Biochemist: The target is the endospore appendages core domain-containing protein from Paenibacillus: MSGCSCNKGSKDDCCFTCCKEEHMVQDKICSSFVIATGTAARTIFTSVGVDARNFFASGTITYGDGTGTISVQFLLGTTLSGPAILVDPGSTLSFTKTNFNSIQITAASATAETPAQGELCLTPRYRV

The starting nanobody, numbered sequentially like the target, is: EVQLVESGGGLVQAGGSLRLSCVASGIDLELYFMAWYRQPPGNERDWVATIYGSRIEYADSVKGRFTVSRDNAKNTLYLQMNSLEPEDTATYYCWDALYQIWGQGTLVTVSS

Predicted complex (target, then binder):
């Protein structure tokens, strides 16, 4: 059995690169949404088991098909984290946010015949 | 503690006009995504109009006849309804997207 050792004799030099790592856990999460009723906000993301103070995310919300604007709300608990953001049909919102644990979308003009459809992708980052 | 109170409904003849009011307390209407909906008798609520900042959108069925406005000093949202038709008969509600709060509604009846 040979271990990693640094000797010149019969074996190559054992060269280790010892790196200090500061780890951020990075997971990519994508999900589609279909909003067919405009009379309630739809929660499209909730962070479970992660402290919001350690939570940081970049991502996109792509609004594909629909007839009116959607309102994107980042929430910490029941409180709006920053202003609501409007997204037009066919547009993409790119974001980098902290201090939130859920994302809600309202599509006031949406109906079953003309639903608002799109996709959320985000990369949460949190410290371990 | 957030409340929305609609008023101004009533009976009106076809071709007439009404102005509905939605008075808000507990929120500043200028900063929030607000909407008007209506619920015809026996039917589900239908979207009428949306306002956020200077952006206003209308349902096709009311475009050109209805106008949304806001009085920030009175924290009041208005719906001016002109050229009313019997199909506009409904209970009208204002709605706040953030807190998902409805008022109690105000009935508009358009006769003849």
């Amino acid at each position: 059995m040979s271990g990693c050792s640094c000797n010149k004799g019969s074996k190559d030099d054992c060269c280790f690169t010892c790196c200090k790592e500061e780890h951020m856990v990075q997971d990519k999460i994508c999900s589609s949404f279909v909003i067919a009723t405009g009379t309630a906000a739809r929660t499209i993301f909730t962070s479970v088991g992660v402290d919001a103070r350690n939570f940081f995310a970049s991502g996109t919300i792509t609004y594909g098909d629909g007839t009116g604007t959607i309102s994107v709300q980042f929430l910490l608990g029941t409180t709006l984290s920053g202003p609501a953001i409007l997204v037009d049909p066919g547009s993409t919102l790119s974001f980098t946010k902290t201090n939130f644990n859920s994302i809600q979308i309202t599509a006031a003009s949406a109906t079953a015949e003309t639903p608002a459809q799109g996709e959320l992708c985000l990369t949460p980052r949190y410290r371990v | 503690e957030v409340q929305l109170v609609e008023s101004g409904g009533g009976l009106v003849q076809a071709g007439g006009s009404l102005r509905l009011s939605c008075v808000a307390s507990g929120i500043d209407l200028e900063l929030y995504f607000m909407a008007w909906y209506r619920q015809p008798p026996g039917n589900e609520r239908d979207w009428v109009a949306t306002i956020y900042g200077s952006r206003i959108e209308y349902a096709d069925s009311v475009k050109g006849r209805f106008t949304v406005s806001r009085d920030n000093a009175k924290n009041t949202l208005y719906l001016q309804m002109n050229s009313l038709e019997p199909e506009d008969t409904a209970t009208y509600y204002c709605w706040d997207a953030l807190y998902q709060i409805w008022g109690q509604g105000t009935l508009v009846t358009v006769s003849s």

Structural biologist: Every structure and binding effect here is predicted from computer-modelled interfaces, not measured.

Biochemist: In the first round, is complex formation favoured or disfavoured by tyrosine in place of the binder's Phe33?

Structural biologist: Favoured, in the prediction. This CDR1 ring keeps its packing against the target's Ser71, Leu86 and Ala108, and now reaches Thr106. It also hydrogen-bonds to the Ala108 backbone, so the added hydroxyl plausibly helps. Binder Tyr37 stops packing against target Gly38, but this design becomes the parent.

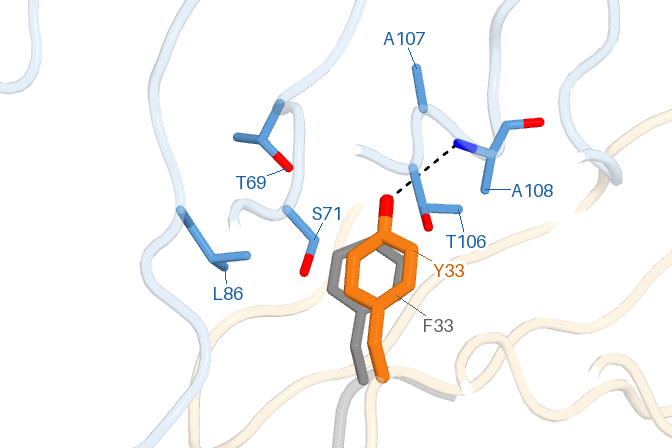
Tyrosine (orange) in place of Phe33 (gray), with target residues including Ser71, Leu86, Thr106 and Ala108 in blue. Here and below, any dashes link polar atoms that lie close in one sampled model; some don't hold up in repeat predictions, and the text doesn't count them.

Biochemist: Is binding lower or higher with arginine in place of Glu30?

Structural biologist: Neither; predicted binding is essentially the same. Neither side chain at this CDR1 position holds a lasting contact with the target, which may be why reversing the charge matters so little.

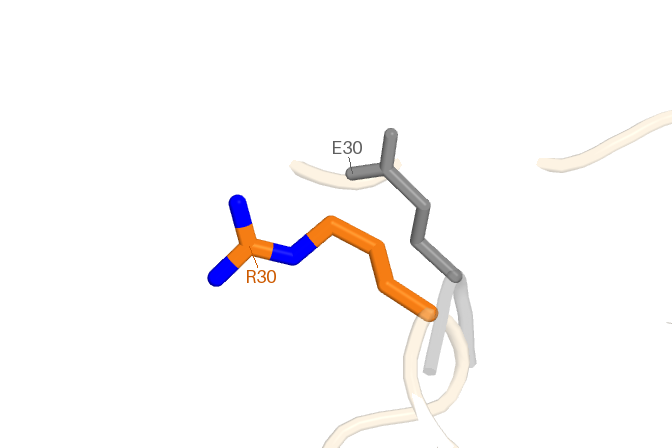
Arginine in place of Glu30, with no target residue near enough to draw.

Biochemist: Should phenylalanine in place of Tyr33, with histidine in place of Tyr52, be considered a gain-of-binding variant?

Structural biologist: No, it is predicted to lose binding heavily, and no reliable pose emerges. In the parent, CDR2's Tyr52 rests against the target's Ala84 and Leu86 and hydrogen-bonds to the Ala84 backbone. Both tyrosines change together, so their shares of the loss are unclear.

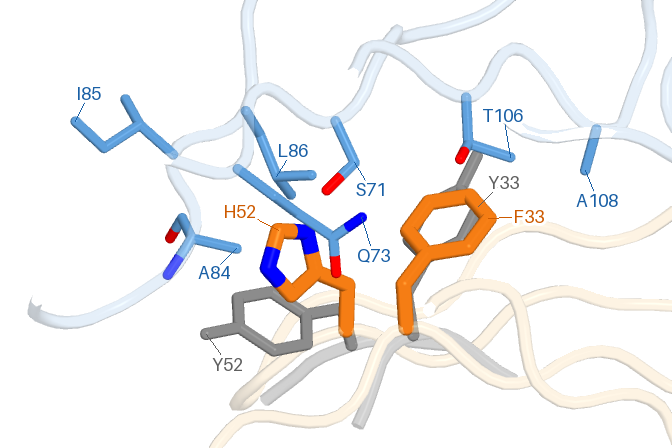
Phenylalanine in place of Tyr33 and histidine in place of Tyr52, near target Ser71, Ala84, Leu86 and Ala108.

Biochemist: Does aspartate in place of Glu57 favour the complex?

Structural biologist: Predicted formation is about unaffected. The CDR2 glutamate lies against the target's Gly68 and Thr69, hydrogen-bonding to the threonine's side chain and backbone. The shorter aspartate only grazes Thr69, so those bonds seem dispensable, at least when the charge stays.

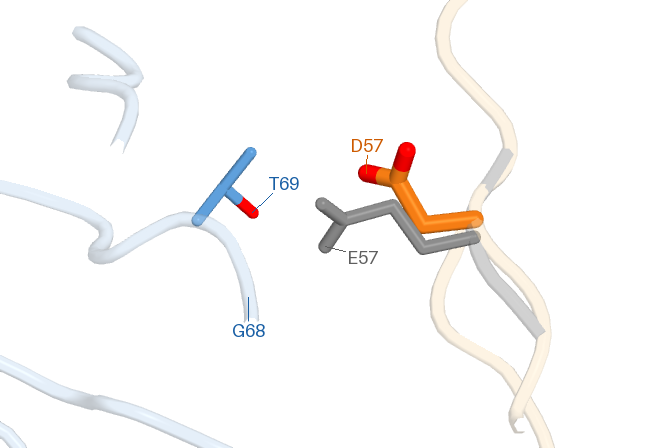
Aspartate in place of Glu57, beside target Gly68 and Thr69.

Biochemist: Is binding lower or higher with arginine in place of Tyr33 and tyrosine in place of Glu57?

Structural biologist: Far lower, by prediction, with no trustworthy pose. A charge arrives at the uncharged target patch around Leu86, while a bulky ring replaces the acid beside Thr69. Either could be responsible.

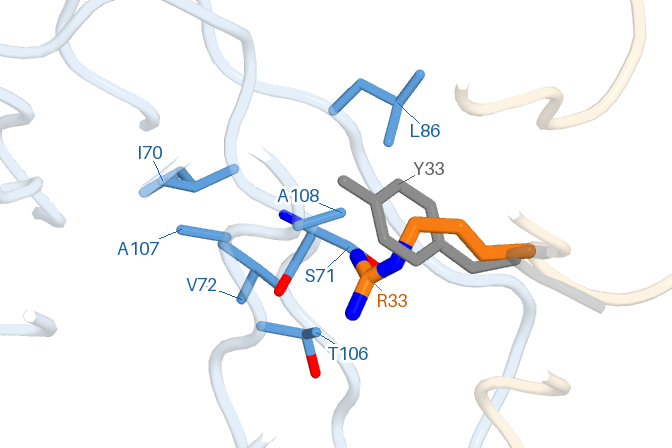
Arginine in place of Tyr33, overlaid on the parent's pose, near target Ser71, Leu86, Thr106 and Ala108.

Biochemist: Do we gain binding with valine in place of Leu29 and leucine in place of Tyr33?

Structural biologist: No, the predicted loss is large. Position 29 has no stable contact either way. Leu33 merely brushes the target's Ser71, giving up tyrosine's other contacts, although binder Gln100 picks up target Ala40. I suspect Leu33, but Val29 could also alter CDR1's shape.

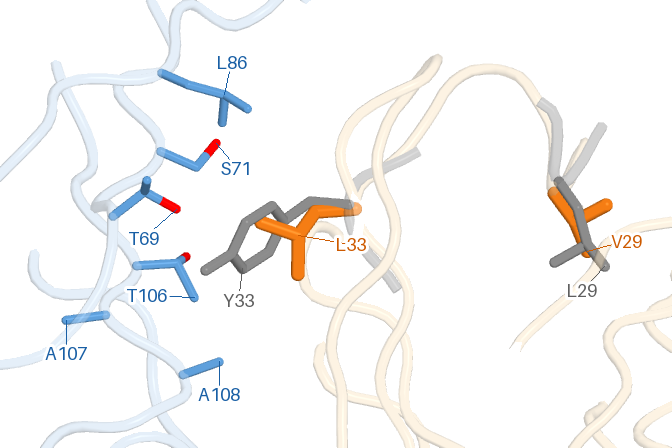
Valine in place of Leu29 and leucine in place of Tyr33, with target Ser71, Leu86, Thr106 and Ala108.

Biochemist: Is the complex favoured by arginine in place of Tyr33 together with phenylalanine in place of Ala97?

Structural biologist: It is strongly disfavoured in the model, which finds no dependable pose. CDR3's small Ala97 sits against the target's Thr106, where a ring might not fit. Arginine at 33 again accompanies a large loss, but again it isn't alone.

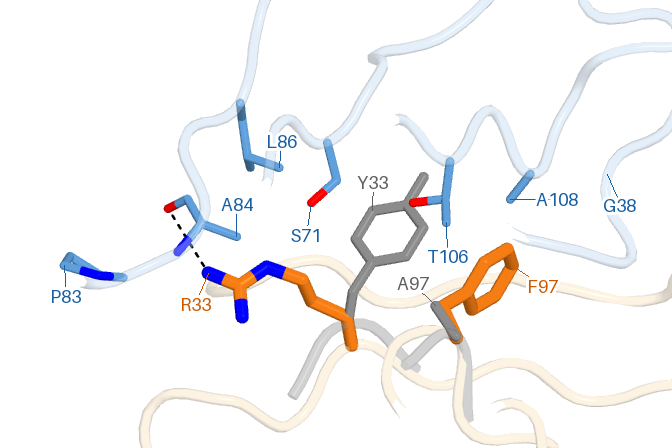
Arginine in place of Tyr33 and phenylalanine in place of Ala97, near target Ser71, Leu86, Thr106 and Ala108.

Biochemist: Is binding lower or higher with valine in place of Tyr52?

Structural biologist: Lower, in the prediction. Valine still meets the target's Leu86 but loses both the packing and the hydrogen bond at Ala84. It probably lacks the reach, and it has no hydroxyl.

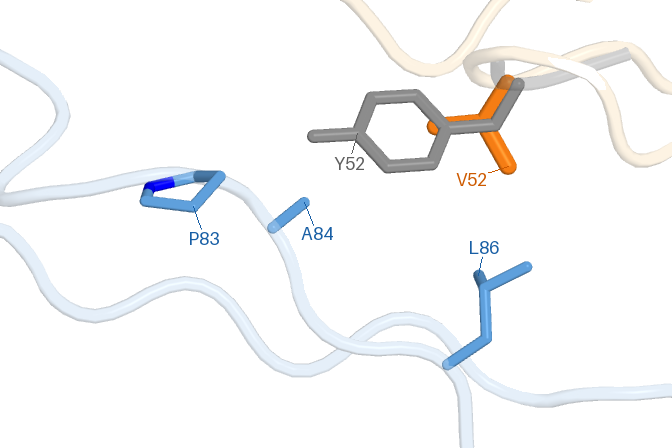
Valine in place of Tyr52, near target Pro83, Ala84 and Leu86.

Biochemist: Is histidine in place of Tyr33 a gain-of-binding mutation?

Structural biologist: No, computed binding falls sharply, and the binder has no convincing placement. Histidine's smaller, more polar ring may be a poor partner for the target's Leu86 and Ala108. Aromaticity alone seems insufficient.

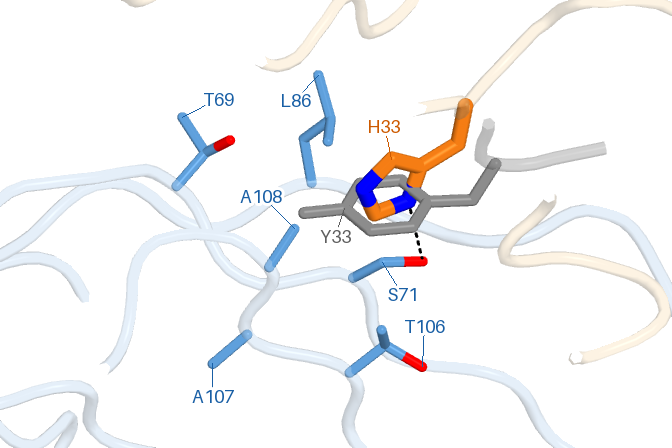
Histidine in place of Tyr33, near target Ser71, Leu86, Thr106 and Ala108.

Biochemist: Is formation favoured or disfavoured by methionine in place of Tyr33?

Structural biologist: Neither, according to the prediction, so tyrosine stays. Methionine retains only the packing against the target's Ser71, while binder Trp95 gains a hydrogen bond to the backbone of target Thr39. That bond, or methionine's flexible nonpolar chain, may compensate; the contacts don't fully explain it.

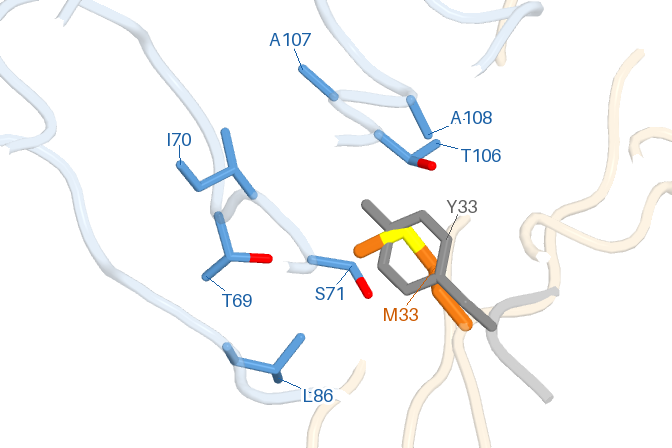
Methionine in place of Tyr33, near target Ser71, Leu86, Thr106 and Ala108.

Biochemist: Does threonine in place of Glu57 raise or lower binding?

Structural biologist: It lowers predicted binding. Threonine has no persistent contact, leaving the target's Gly68 and Thr69 unengaged. Aspartate gives up nearly as much without penalty, so the difference may lie in the missing charge or in threonine's branched shape.

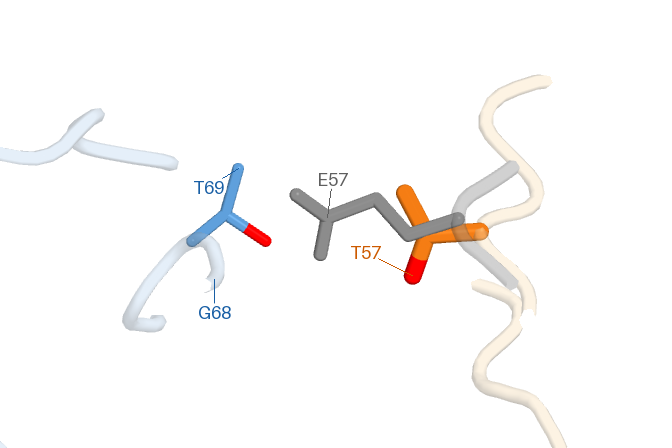
Threonine in place of Glu57, with target Gly68 and Thr69.

Biochemist: Should isoleucine in place of Tyr52 count as a gain of binding?

Structural biologist: No, a large loss is predicted. Isoleucine touches the target's Leu86 and Thr69 but not Ala84, and binder Glu57 comes away from target Gly68. As with valine, losing Ala84 probably hurts, and the rest of CDR2 may be disturbed too.

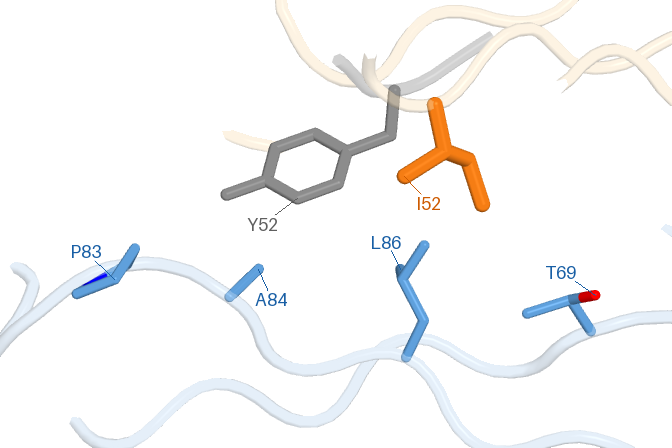
Isoleucine in place of Tyr52, near target Thr69, Ala84 and Leu86.

Biochemist: Is the complex favoured by leucine in place of Tyr33 plus glutamate in place of Gln100?

Structural biologist: It is heavily disfavoured in the prediction, with no credible pose. In the parent, CDR3's Gln100 only skims the target's Thr39, Ala40 and Ala41. Leu33 is common to this round and an earlier large loss, which casts suspicion on it without clearing the new charge.

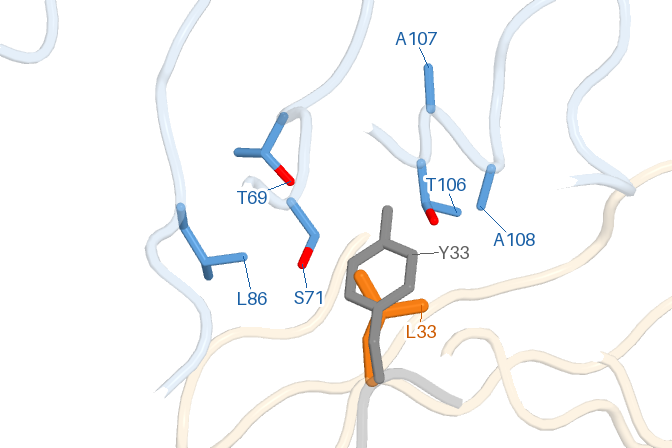
Leucine in place of Tyr33, near target Ser71, Leu86, Thr106 and Ala108.

Biochemist: Is binding lower or higher with tyrosine in place of Glu57 on its own?

Structural biologist: Much lower, as modelled, and the pose is uncertain. The ring removes the charge and may crowd the target's Gly68 and Thr69 loop. This mutation could therefore account for the earlier loss when it was paired with Arg33.

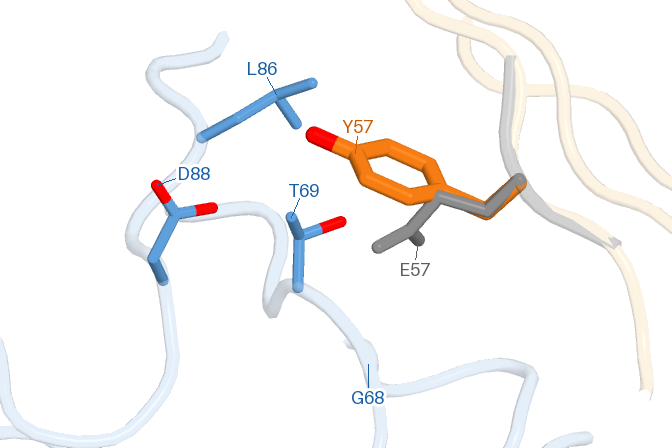
Tyrosine in place of Glu57, overlaid on the parent's pose, near target Gly68, Thr69, Leu86 and Asp88.

Biochemist: Is alanine in place of Leu98 a gain-of-binding mutation?

Structural biologist: Yes, it gains predicted binding, and this becomes the parent. Both CDR3 side chains pack against the target's Leu80, so the contacts offer no clear reason. Perhaps a smaller nonpolar group fits there more comfortably.

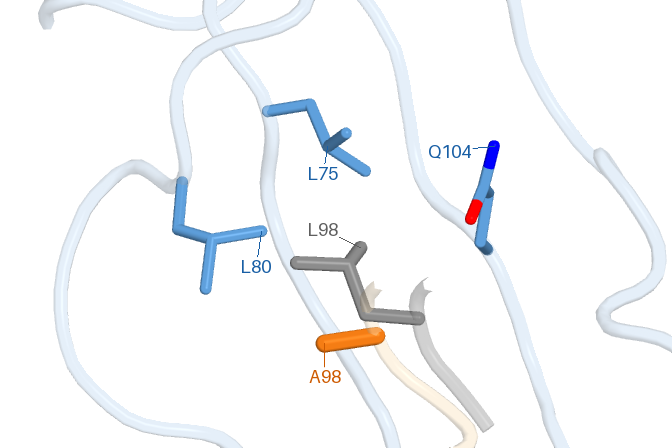
Alanine in place of Leu98, near target Leu75, Leu80 and Gln104.

Biochemist: Does arginine in place of Gly53 favour or disfavour the complex?

Structural biologist: Neither; predicted formation hardly changes, and glycine stays. This CDR2 position goes from no regular contact to a glancing one with the target's Pro83, and binder Tyr37 regains target Gly38. The long side chain probably remains mostly in solvent.

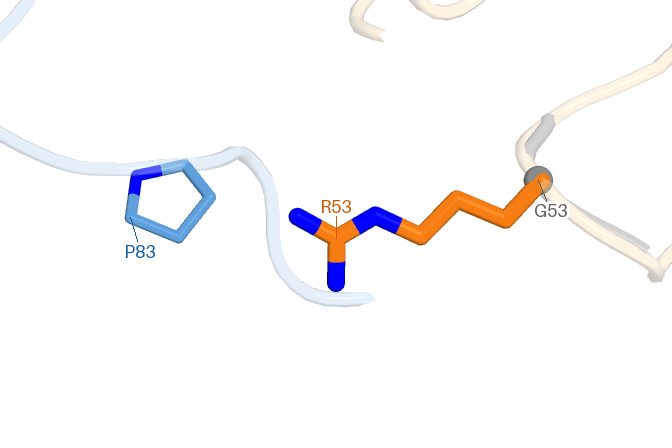
Arginine in place of Gly53, beside target Pro83.

Biochemist: Is binding lower or higher with lysine in place of Arg55 and valine in place of Ala98?

Structural biologist: Higher, in the prediction, and both mutations enter the parent. In CDR2, Lys55 keeps arginine's packing against the target's Leu86 but loses its salt bridge to Asp88. Val98 still meets target Leu80, and its backbone now hydrogen-bonds to target Gln104. That bond may help, but neither mutation can be credited separately.

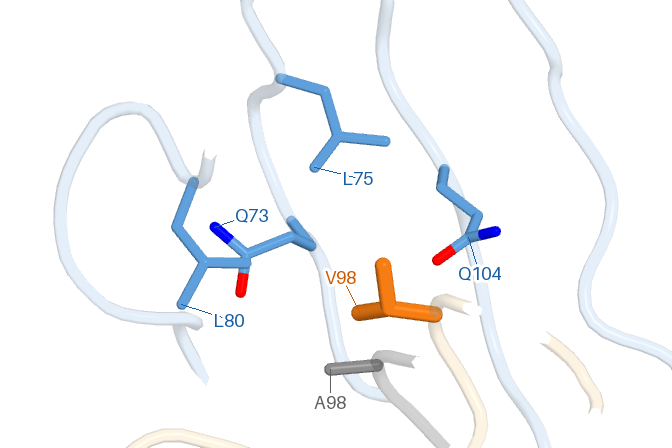
Valine in place of Ala98, near target Gln73, Leu75, Leu80 and Gln104.

Biochemist: Do we gain binding with leucine in place of Tyr52?

Structural biologist: No, it is predicted to lose binding. Leucine preserves the packing against the target's Ala84 and Leu86, but not the hydrogen bond to the Ala84 backbone. Binder Tyr33 recovers its intermittent bond to target Ala108, evidently without making up the difference. Valine, isoleucine and leucine all lack the Ala84 bond, suggesting that tyrosine's hydroxyl matters.

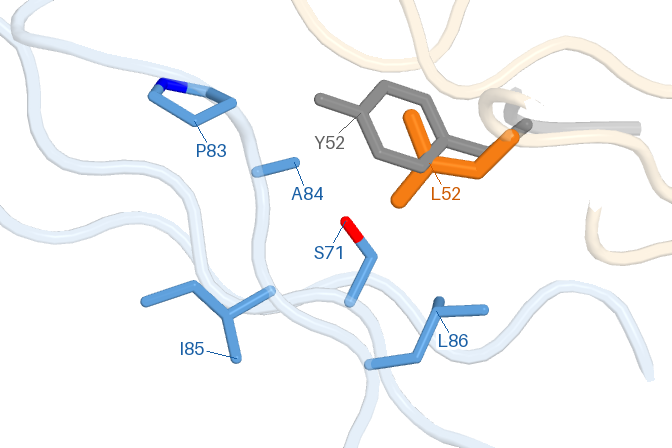
Leucine in place of Tyr52, near target Pro83, Ala84 and Leu86.

Biochemist: Which design is best overall?

Structural biologist: The one carrying Tyr33, Lys55 and Val98, which has a confidently modelled interface and far better predicted binding than the start: EVQLVESGGGLVQAGGSLRLSCVASGIDLELYYMAWYRQPPGNERDWVATIYGSKIEYADSVKGRFTVSRDNAKNTLYLQMNSLEPEDTATYYCWDAVYQIWGQGTLVTVSS

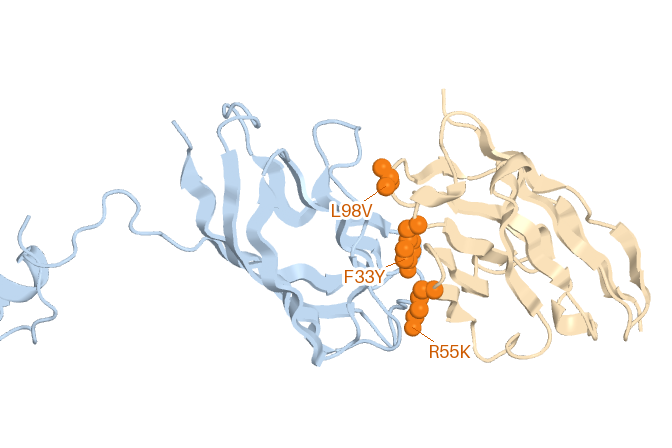
The whole final complex, with the target pale blue, the binder pale orange and side chains differing from the start as orange spheres.

Biochemist: So what does this target want from a binder?

Structural biologist: The predictions favour tyrosine at binder position 33, covering the target's Ser71, Leu86, Thr106 and Ala108, with methionine a comparable alternative. They favour another tyrosine at 52, bonded to the target's Ala84 backbone, an acid at 57 near target Thr69, and a small nonpolar residue at 98 against target Leu80. Lysine serves at 55 alongside Val98, without the salt bridge.

The binder's framework residues Tyr37, Trp47 and Trp102, with CDR3's Trp95, engage the target around Gly38, Thr39, Thr106, Ala108 and Ser109, though none is varied here. Binder positions 30 and 53 tolerate arginine without benefit.

The predictions argue against histidine at 33, branched aliphatic residues at 52, and threonine or tyrosine at 57. Leucine and arginine at 33 also look risky, although they appear only alongside other mutations.